Target, a DUF5640 domain-containing protein from Alphaproteobacteria: MRSWLAVSGAVLTLFALSGGGAMAEPVSSIGEVAGSWQSKSGVLTLEIRQDGTFSVTYPSATRNGVAKLIDGALVLPFSNNQGELKLGWNSGALEGSYIIDIVTGPLRIERVANKD

Starting design, an antibody Fv: VH: QVQLQQPGTELVNPGASLKMSCKTSGYTDTDAIMHWVKQTPGQGLEWIGAIVISRRVTSYSQKFKGKATLTTDTSSSTAYMQLSSLTSEDSAVYYCARKDVEGGWYWGQGTSVTVSS VL: QIVLTQSPSSLAVSVGEKVTLSCKSSQSDFYFLDDLDYLAWYQQKSGRSPKLLLHWVSIRASGVPDRFTGSGSGTDFTLTISSVKAEDLAVYYCQQLGYNEYTFGGGTKLEIK

Predicted structure:
């Protein structure tokens, strides 16, 4: 099976997969994802800065790290090693999965207006 | 096809420690979380704890803190649970269950542990 | 500490009947990253390992028949079997994610008349 998982971000539209892991488009630069993001409910928020640093906030914590691009995926490993987000483009949003502590699940976040 | 292999039975003496294995076979290139579950006759399922395979992050049920220790050996695709200071109350079937981050759930067949009284 | 209370503890029904199983949590789920409750249902037949039926309240696992449906939110959740088959003889467990740990309910034993 190819995923975004097997068909890394570049395949999200062209390498379409079953609904379990398809990503529409690769992330090509940190600059294109810099800004403020939030989940549908607003429970999770993410700030990605132009220098590639990020902060993610969810009810129990705020986590920080340095964003990476790996095979077209936006990978956000927490500096404390307690988790990671892995995301790519899907219909104008970032979509993928999280692992936080010992919990994993799906994640979709959308851009919030610029806060300059 | 992802499969989890556990030893079928273990007979151990009271007071000893037991380290049981759960070996994953089949291809996966995603991270995973290995869960451990205890089942005694008549008492249903109890979650013991979990370990994130690549990061070795653990969490334990309060009941099993100090009783169970979870570790991994990624080079052999094997997760371990060690139970300490065994008593007859530790006699049970112990399951491992693997949740791939971007994939499915897989259960082992269980290890039947008997602590001789 | 989350406690999951399943009811009834057991029941017997005829093939073709509709069955509704309850799972009540002592607390709301604490882990809402996507505005989703984590509540799973497992089926366990005698001598076998548990099998995931549903997770995230209502999402069926691969290969699970449409007759199994889940619903609920907050602290009250249900598993419905719309038309029971003889092969549905099992114990059914709910499972909830609390803050960084999982809890199982006590189980409901379903017997087929």
């Amino acid at each position: 099976m190819r995923s975004w998982l097997a068909v890394s971000g570049a395949v999200l539209t062209l390498f379409a997969l079953s609904g379990g892991g398809a990503m529409a488009e690769p992330v090509s630069s940190i600059g294109e994802v810099a800004g403020s993001w939030q989940s549908k409910s607003g429970v999770l928020t993410l700030e990605i800065r132009q220098d590639g640093t990020f902060s993610v906030t969810y009810p129990s914590a705020t986590r920080n790290g340095v964003a990476k691009l790996i095979d077209g995926a936006l990978v956000l490993p927490f500096s404390n090693n307690q988790g990671e987000l892995k995301l790519g483009w899907n219909s104008g949003a970032l979509e993928g999965s999280y692992i936080i502590d010992i919990v994993t699940g799906p994640l979709r976040i959308e851009r919030v207006a610029n806060k300059d | 096809q992802v499969q989890l292999q556990q030893p079928g039975t273990e007979l151990v003496n009271p007071g000893a420690s037991l380290k049981m294995s759960c070996k994953t076979s089949g291809y996966t290139d995603t991270d995973a979380i290995m869960h451990w579950v205890k089942q005694t006759p008549g008492q249903g399922l109890e979650w013991i704890g979990a370990i994130v395979i690549s990061r070795r992050v653990t969490s334990y049920s309060q009941k099993f803190k100090g009783k169970a220790t979870l570790t991994t050996d990624t080079s052999s695709s094997t997760a371990y649970m060690q139970l300490s200071s065994l008593t007859s109350e530790d006699s049970a079937v112990y399951y491992c269950a693997r949740k791939d981050v971007e994939g499915g759930w897989y259960w082992g067949q269980g290890t039947s542990v008997t602590v001789s009284s | 500490q989350i406690v999951l209370t399943q009811s009834p503890s057991s029941l017997a029904v005829s093939v073709g009947e509709k069955v509704t199983l309850s799972c009540k949590s002592s607390q709301s789920d604490f882990y809402f990253l996507d505005d989703l409750d984590y509540l799973a249902w497992y089926q366990q037949k005698s001598g076998r390992s548990p099998k995931l039926l549903l997770h995230w309240v209502s999402i069926r696992a691969s290969g699970v028949p449409d007759r199994f449906t889940g619903s609920g939110s907050g602290t009250d959740f249900t598993l419905t079997i719309s038309s029971v088959k003889a092969e549905d003889l099992a114990v059914y467990y709910c499972q909830q994610l609390g803050y960084n740990e999982y809890t199982f309910g006590g189980g409901t034993k379903l017997e087929i008349k």

The site centres on the target's Tyr98 to Pro106, two strand segments joined by a turn at Asp101 and Ile102. At the start, heavy chain (HC) and light chain (LC) residues surround Ile102, and HC Arg55 forms a salt bridge with the target's Glu84. Residues without an HC or LC label belong to the target, and numbering is sequential along each chain. All structures and outcomes here are model predictions, untested by experiment.

## Round 1: LC 31 and 33

LC Y31P + L33I is about as likely to bind as the start, by the model, and is not kept. In CDR-L1, proline gives up the tyrosine's packing on Ile100 and Val103. As the pose shifts, LC Ile33 loses the leucine's hydrogen bond to the Ser39 backbone but extends its packing from Tyr98 to Leu44, Tyr58 and Ile100. Gains and losses may cancel.

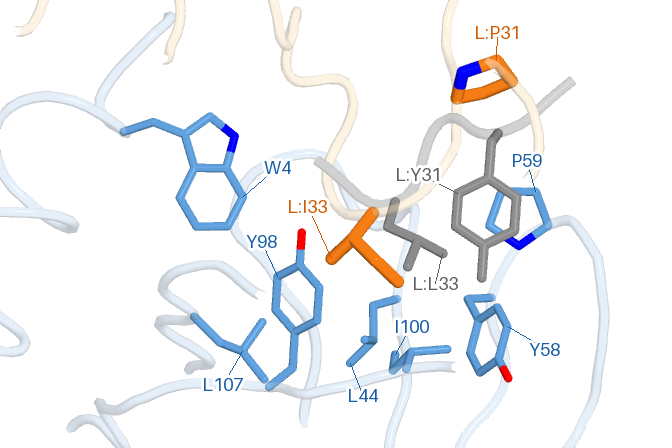
LC Y31P + L33I near Leu44, Tyr58, Pro59, Tyr98 and Ile100, with old side chains gray, new ones orange and target residues blue. Here and below, any dashes link polar atoms that lie close in one sampled model; only those that persist from model to model count as bonds in the text.

## Round 2: HC 102 and LC 31

HC E102T + LC Y31N leaves the predicted chance of binding about level, so the start remains the current lead. HC 102, in CDR-H3, only grazes the target as either residue. LC Asn31 has no stable contact where tyrosine lay on Ile100 and Val103, which suggests that this packing is dispensable.

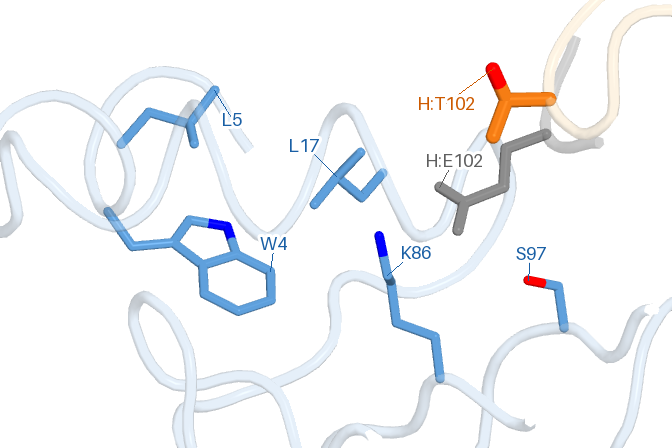
HC E102T near Leu17, Lys86 and Ser97.

## Round 3: HC 33 and LC 33

HC I33V + LC L33I is more likely to bind, by the model, and becomes the current lead. In CDR-H1, the shorter valine keeps only Ile102 from the isoleucine's contacts with Ile99, Ile102, Val103 and Thr104. LC Ile33 trades the Ser39 hydrogen bond for packing on Leu44 and stays on Tyr98.

The pose shifts, bringing HC Asp31 onto Ile99 and HC Lys99 into a hydrogen bond with the Thr104 backbone. The pair may seat the antibody better, but neither change can be credited alone.

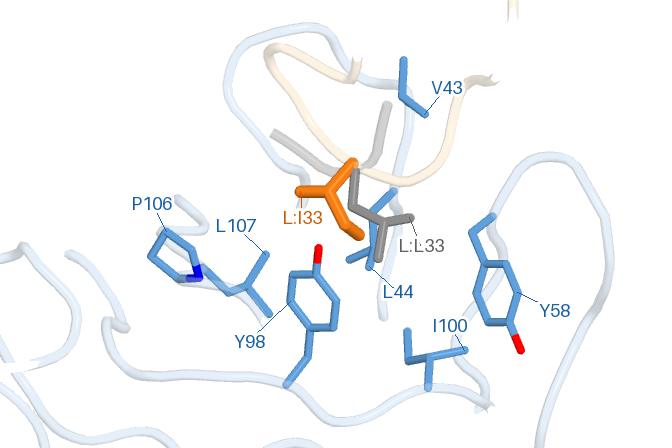
LC L33I near Leu44, Tyr58, Tyr98 and Ile100.

## Round 4: HC 102

With HC E102Y, the model finds binding neither more nor less likely, and the current lead stands. Glutamate only brushes Ser18, and although the pose moves, the larger aromatic ring finds no lasting partner. The position appears to contribute little in this design.

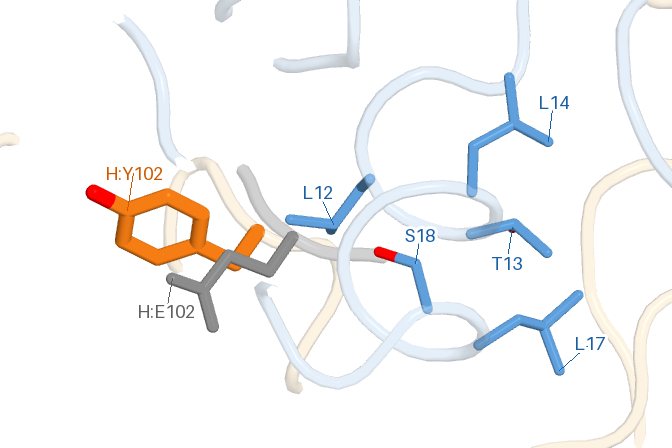
HC E102Y near Leu17 and Ser18.

## Round 5: LC 33 and 97

LC I33N + L97K is far less likely to bind, by the model, and is dropped. LC Asn33 leaves Leu44 and Tyr98 and just reaches Ser41. In CDR-L3, LC Lys97 keeps the leucine's contact with Val103 and adds hydrogen bonds to Tyr98 and the Thr104 backbone. In the altered pose, HC Val101 comes off Ile99 and Thr104. The new polar bonds probably fail to repay the lost hydrophobic packing, though the two changes are not tested separately.

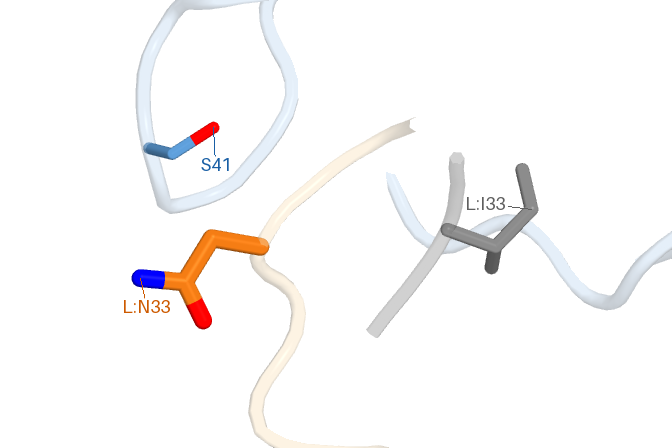
LC I33N near Ser41, with the old binder laid onto the new pose.

## Round 6: LC 34

LC D34N makes binding more likely, by the model, and joins the current lead. The CDR-L1 aspartate hardly reaches Ser41 and Val43, whereas asparagine lies against Tyr98 and hydrogen bonds to the Pro106 backbone. A neutral amide can donate a hydrogen bond and is easier to bury than a carboxylate, which may explain the gain.

The pose also adjusts. LC Asp35 now bonds to the Lys40 backbone and HC Glu102 forms a salt bridge with Lys86, while the contacts that HC Asp31 and HC Lys99 gained in round 3 are lost.

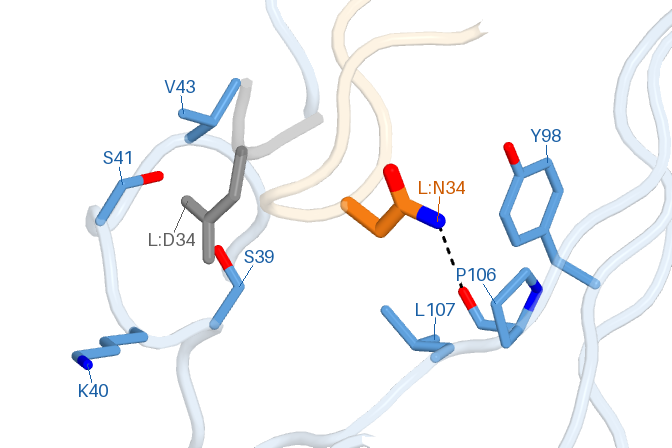
LC D34N near Ser41, Val43, Tyr98 and Pro106.

## Round 7: HC 31 and 101

By the model, HC D31S + V101N is less likely to bind than the current lead, and it is set aside. HC Ser31 skims Ile99 and Thr104, where aspartate had no firm contact. In CDR-H3, HC Val101 packed on those same residues, and asparagine replaces this with a hydrogen bond to Ser97. The Lys86 salt bridge also goes. Lost nonpolar packing is a plausible cause.

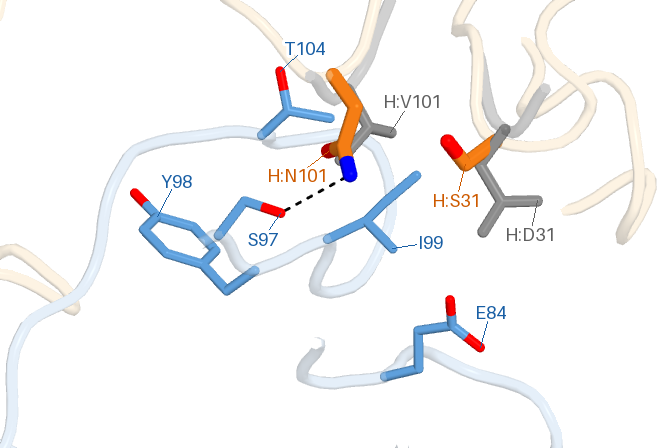
HC D31S + V101N near Ser97, Ile99 and Thr104.

## Round 8: HC 101

HC V101N alone also lowers the predicted likelihood of binding and is not carried forward. The pose shifts, asparagine holds no consistent contact, and the Lys86 salt bridge is again absent. This change is enough to account for round 7, and it suggests that the surface of Ile99 and Thr104 suits valine's methyl groups better than an amide.

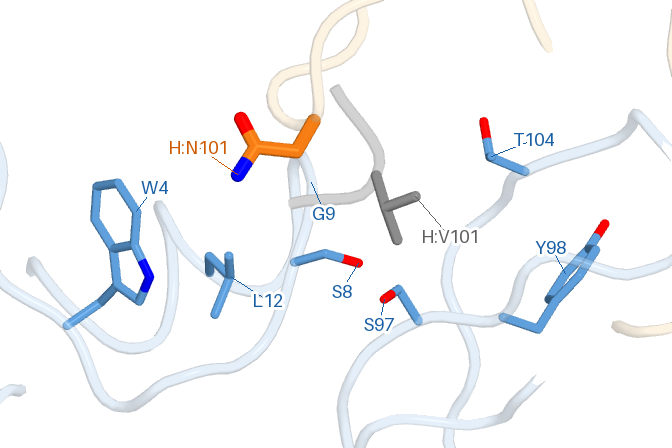
HC V101N near Ser97, Tyr98 and Thr104.

## Round 9: HC 32 and 101

For HC A32Y + V101N, the model makes binding much less likely, so the current lead is unchanged. HC 32, in CDR-H1, has no stable target contact as alanine or tyrosine. HC Asn101 rests on Ser97 in place of Ile99 and Thr104, and the Lys86 salt bridge breaks. The contacts do not explain why the drop exceeds that of HC V101N alone.

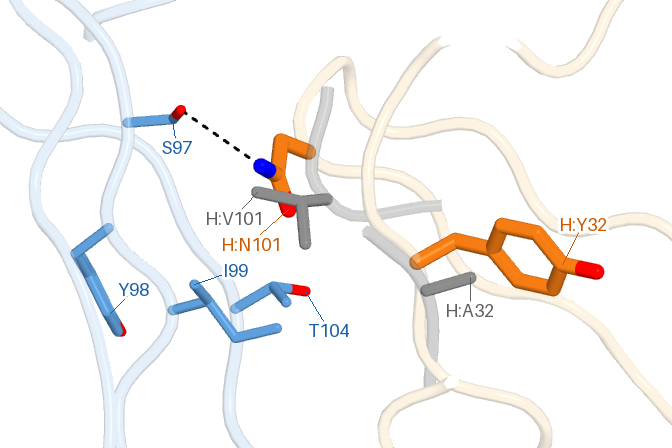
HC A32Y + V101N near Ser97, Ile99 and Thr104.

## Round 10: HC 32

HC A32Y by itself is about as likely to bind as the current lead, by the model, and is not adopted. The ring still finds no target partner, while HC Val33 loses Ile102 and LC Tyr99 gains Ser60. Tyrosine is therefore tolerated here with HC Val101 in place, and any cost in round 9 seems to depend on the combination.

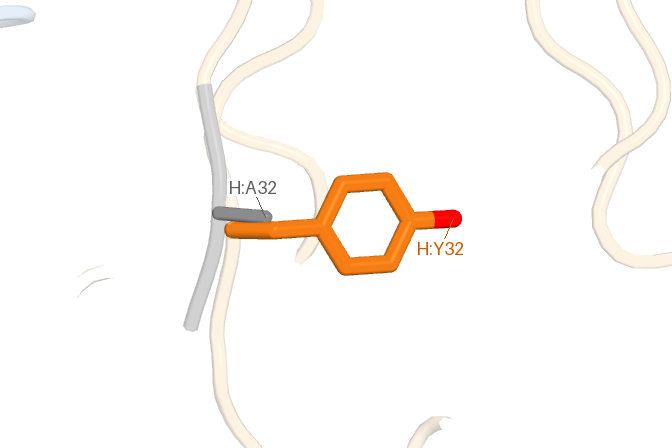
HC A32Y, with no target residue close enough to be drawn.

## Round 11: HC 106 and LC 100

HC Y106L + LC N100Q barely moves the modelled chance of binding and is not kept. HC 106, in CDR-H3, has no regular target contact before or after. In CDR-L3, the longer LC Gln100 stays on Asp101 but loses the asparagine's hydrogen bond to the Ile102 backbone. LC Tyr102 leaves Ile102 and the Lys86 salt bridge disappears, so none of these interactions looks essential.

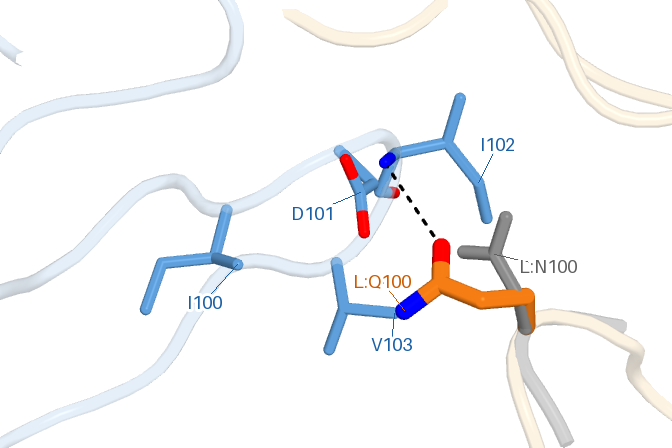
LC N100Q near Asp101 and Ile102.

## Round 12: LC 33

The model rates LC I33W about equally likely to bind, and isoleucine stays. In the current lead LC Ile33 packs on Tyr58, Tyr98 and Ile100, and tryptophan meets the same residues after a shift in pose. This hydrophobic patch seems to accept a much larger side chain without rewarding it.

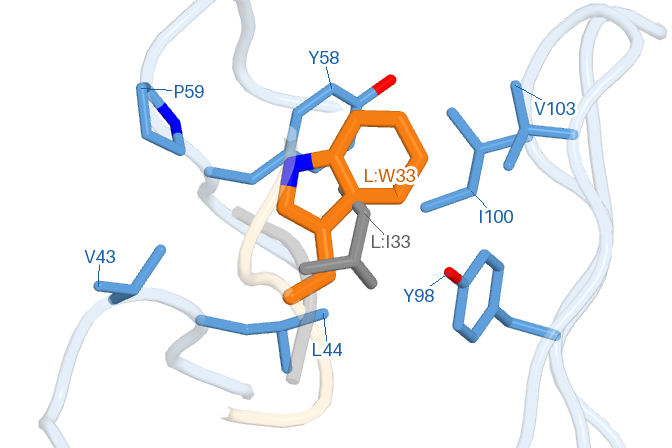
LC I33W near Tyr58, Tyr98 and Ile100.

## Round 13: HC 35 and 99

HC H35Q + K99D is less likely to bind, by the model, and is discarded. HC 35, in CDR-H1, only grazes Ile102 as either residue. HC 99, in CDR-H3, keeps a hydrogen bond to Thr104 despite the reversed charge. Further away, LC Asp35 loses its packing on Lys40 and its bond to the Ser41 backbone, and the Lys86 salt bridge goes. The cost may be indirect and cannot be assigned to either change.

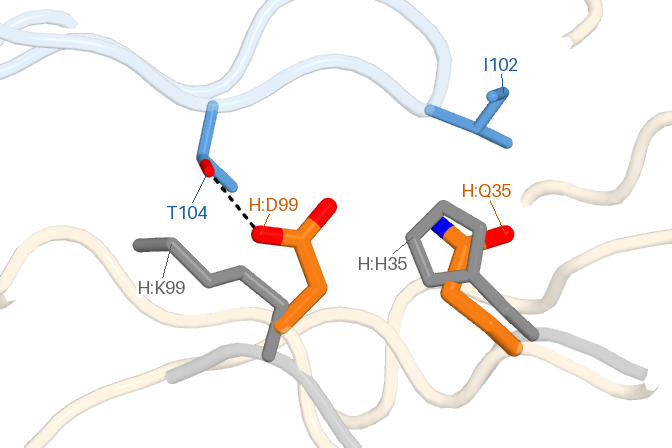
HC H35Q + K99D near Ile102 and Thr104.

## Round 14: HC 50

HC A50V leaves the design far less likely to bind, by the model, so alanine is retained. Both side chains at this CDR-H2 position pack on Ile102. With valine, however, HC Val33 loses Ile102 and HC Val57 comes away from Gln82 and Asp101. The added methyl groups probably crowd the pocket around Ile102 and keep neighbouring residues from closing on the target.

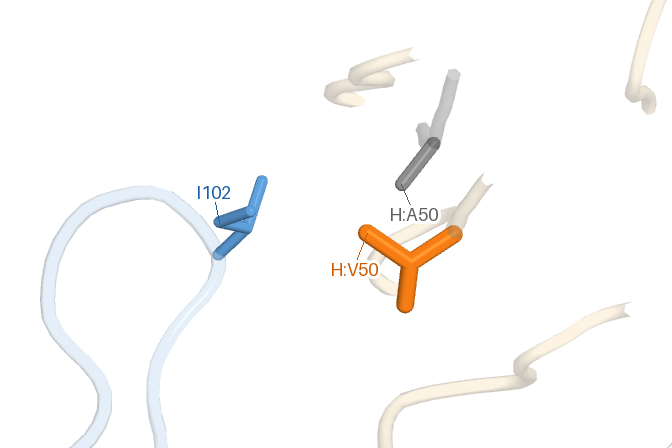
HC A50V beside Ile102.

## Round 15: HC 104 and LC 31

Binding becomes less likely in the model with HC G104Y + LC Y31R, and the pair is dropped. LC Tyr31 hydrogen bonds to Asp101 and packs on it and Val103, whereas arginine makes only a salt bridge to Asp101. In CDR-H3, HC Tyr104 reaches Met1, where glycine had no settled contact. The pose moves, HC Val101 loses Thr104 and the Lys86 salt bridge opens. Replacing a flexible glycine may disturb the loop, but either change could be responsible.

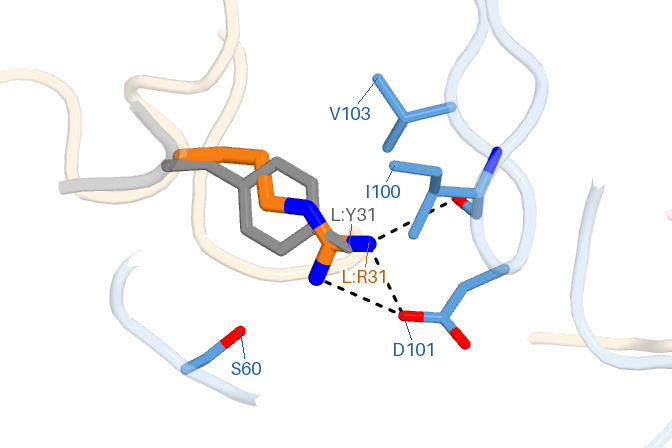
LC Y31R near Ile100, Asp101 and Val103.

## Round 16: LC 31

LC Y31I makes binding no more or less likely, by the model, and the current lead holds. Isoleucine gives up the tyrosine's contacts with Asp101 and Val103 and packs on Val43 instead. Together with rounds 1 and 2, this suggests that the position does not need an aromatic ring.

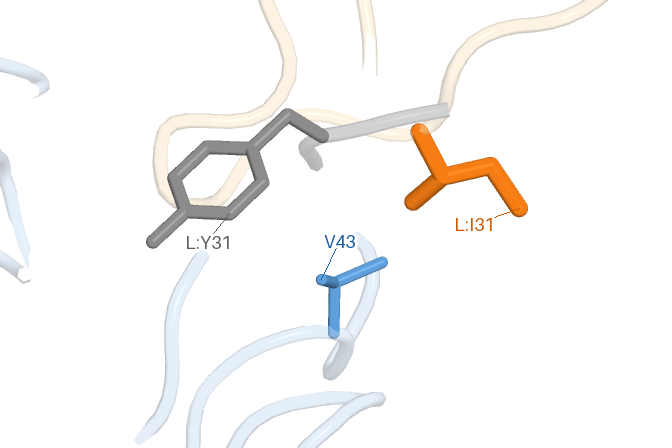
LC Y31I near Val43, with the old binder laid onto the new pose.

## Round 17: LC 35

LC D35L is much less likely to bind, by the model, and is not kept. The CDR-L1 aspartate sits against Lys40 and Ser41, hydrogen bonding to both backbones and to the serine side chain. Leucine's side chain cannot accept hydrogen bonds and makes no lasting contact. The pose shifts, HC Val101 leaves Ile99 and LC Tyr31 leaves Val103, so the aspartate probably anchors more than its own loop.

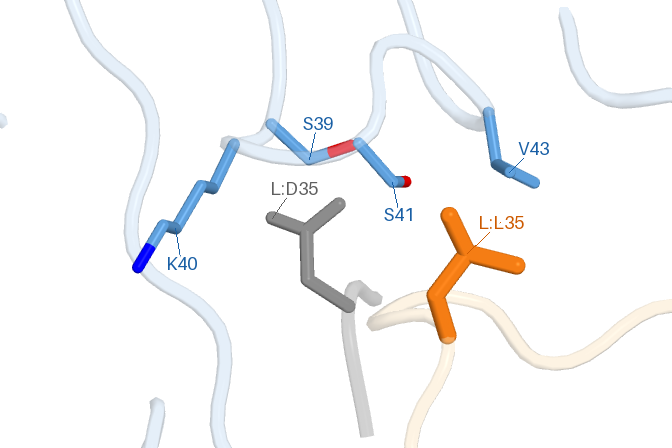
LC D35L near Ser39, Lys40 and Ser41.

## What the target wants

The best design is the lead from round 6, carrying HC I33V + LC L33I + LC D34N. By the model it is far more likely to bind than the start, and its interface is predicted with confidence.

Final design: VH: QVQLQQPGTELVNPGASLKMSCKTSGYTDTDAVMHWVKQTPGQGLEWIGAIVISRRVTSYSQKFKGKATLTTDTSSSTAYMQLSSLTSEDSAVYYCARKDVEGGWYWGQGTSVTVSS VL: QIVLTQSPSSLAVSVGEKVTLSCKSSQSDFYFINDLDYLAWYQQKSGRSPKLLLHWVSIRASGVPDRFTGSGSGTDFTLTISSVKAEDLAVYYCQQLGYNEYTFGGGTKLEIK

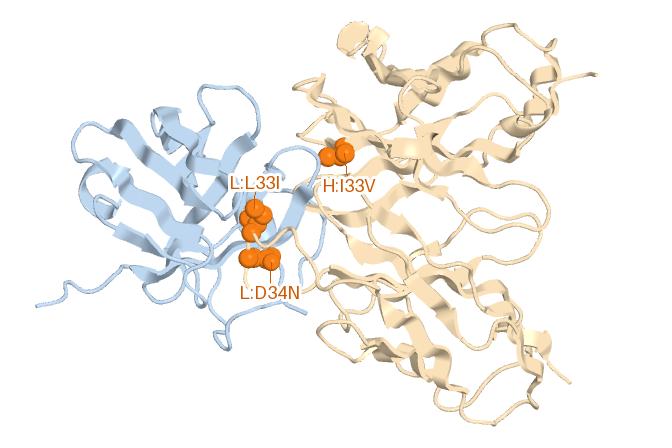
The whole final complex, with the target pale blue, the binder pale orange and side chains that differ from the start as orange spheres.

The predictions favor a close-fitting pocket around Ile102, with a small alanine at HC 50 and HC Val33, HC Val52 and HC Ser59 alongside. They favor nonpolar side chains at HC 101, where valine covers Ile99 and Thr104, and at LC 33, where isoleucine or tryptophan meets Tyr58, Tyr98 and Ile100. Next to this patch they favor polar residues: a neutral asparagine at LC 34 for the Pro106 backbone, and aspartate at LC 35 for the loop at Lys40 and Ser41.

LC 31 accepts several uncharged residues, and the salt bridge from HC Glu102 to Lys86 appears optional. The changes to avoid, on these predictions, are added bulk at HC 50, a polar amide at HC 101 and a hydrophobic replacement for LC Asp35. The pairs LC I33N + L97K, HC H35Q + K99D and HC G104Y + LC Y31R are also disfavored, although the share of each change is unknown.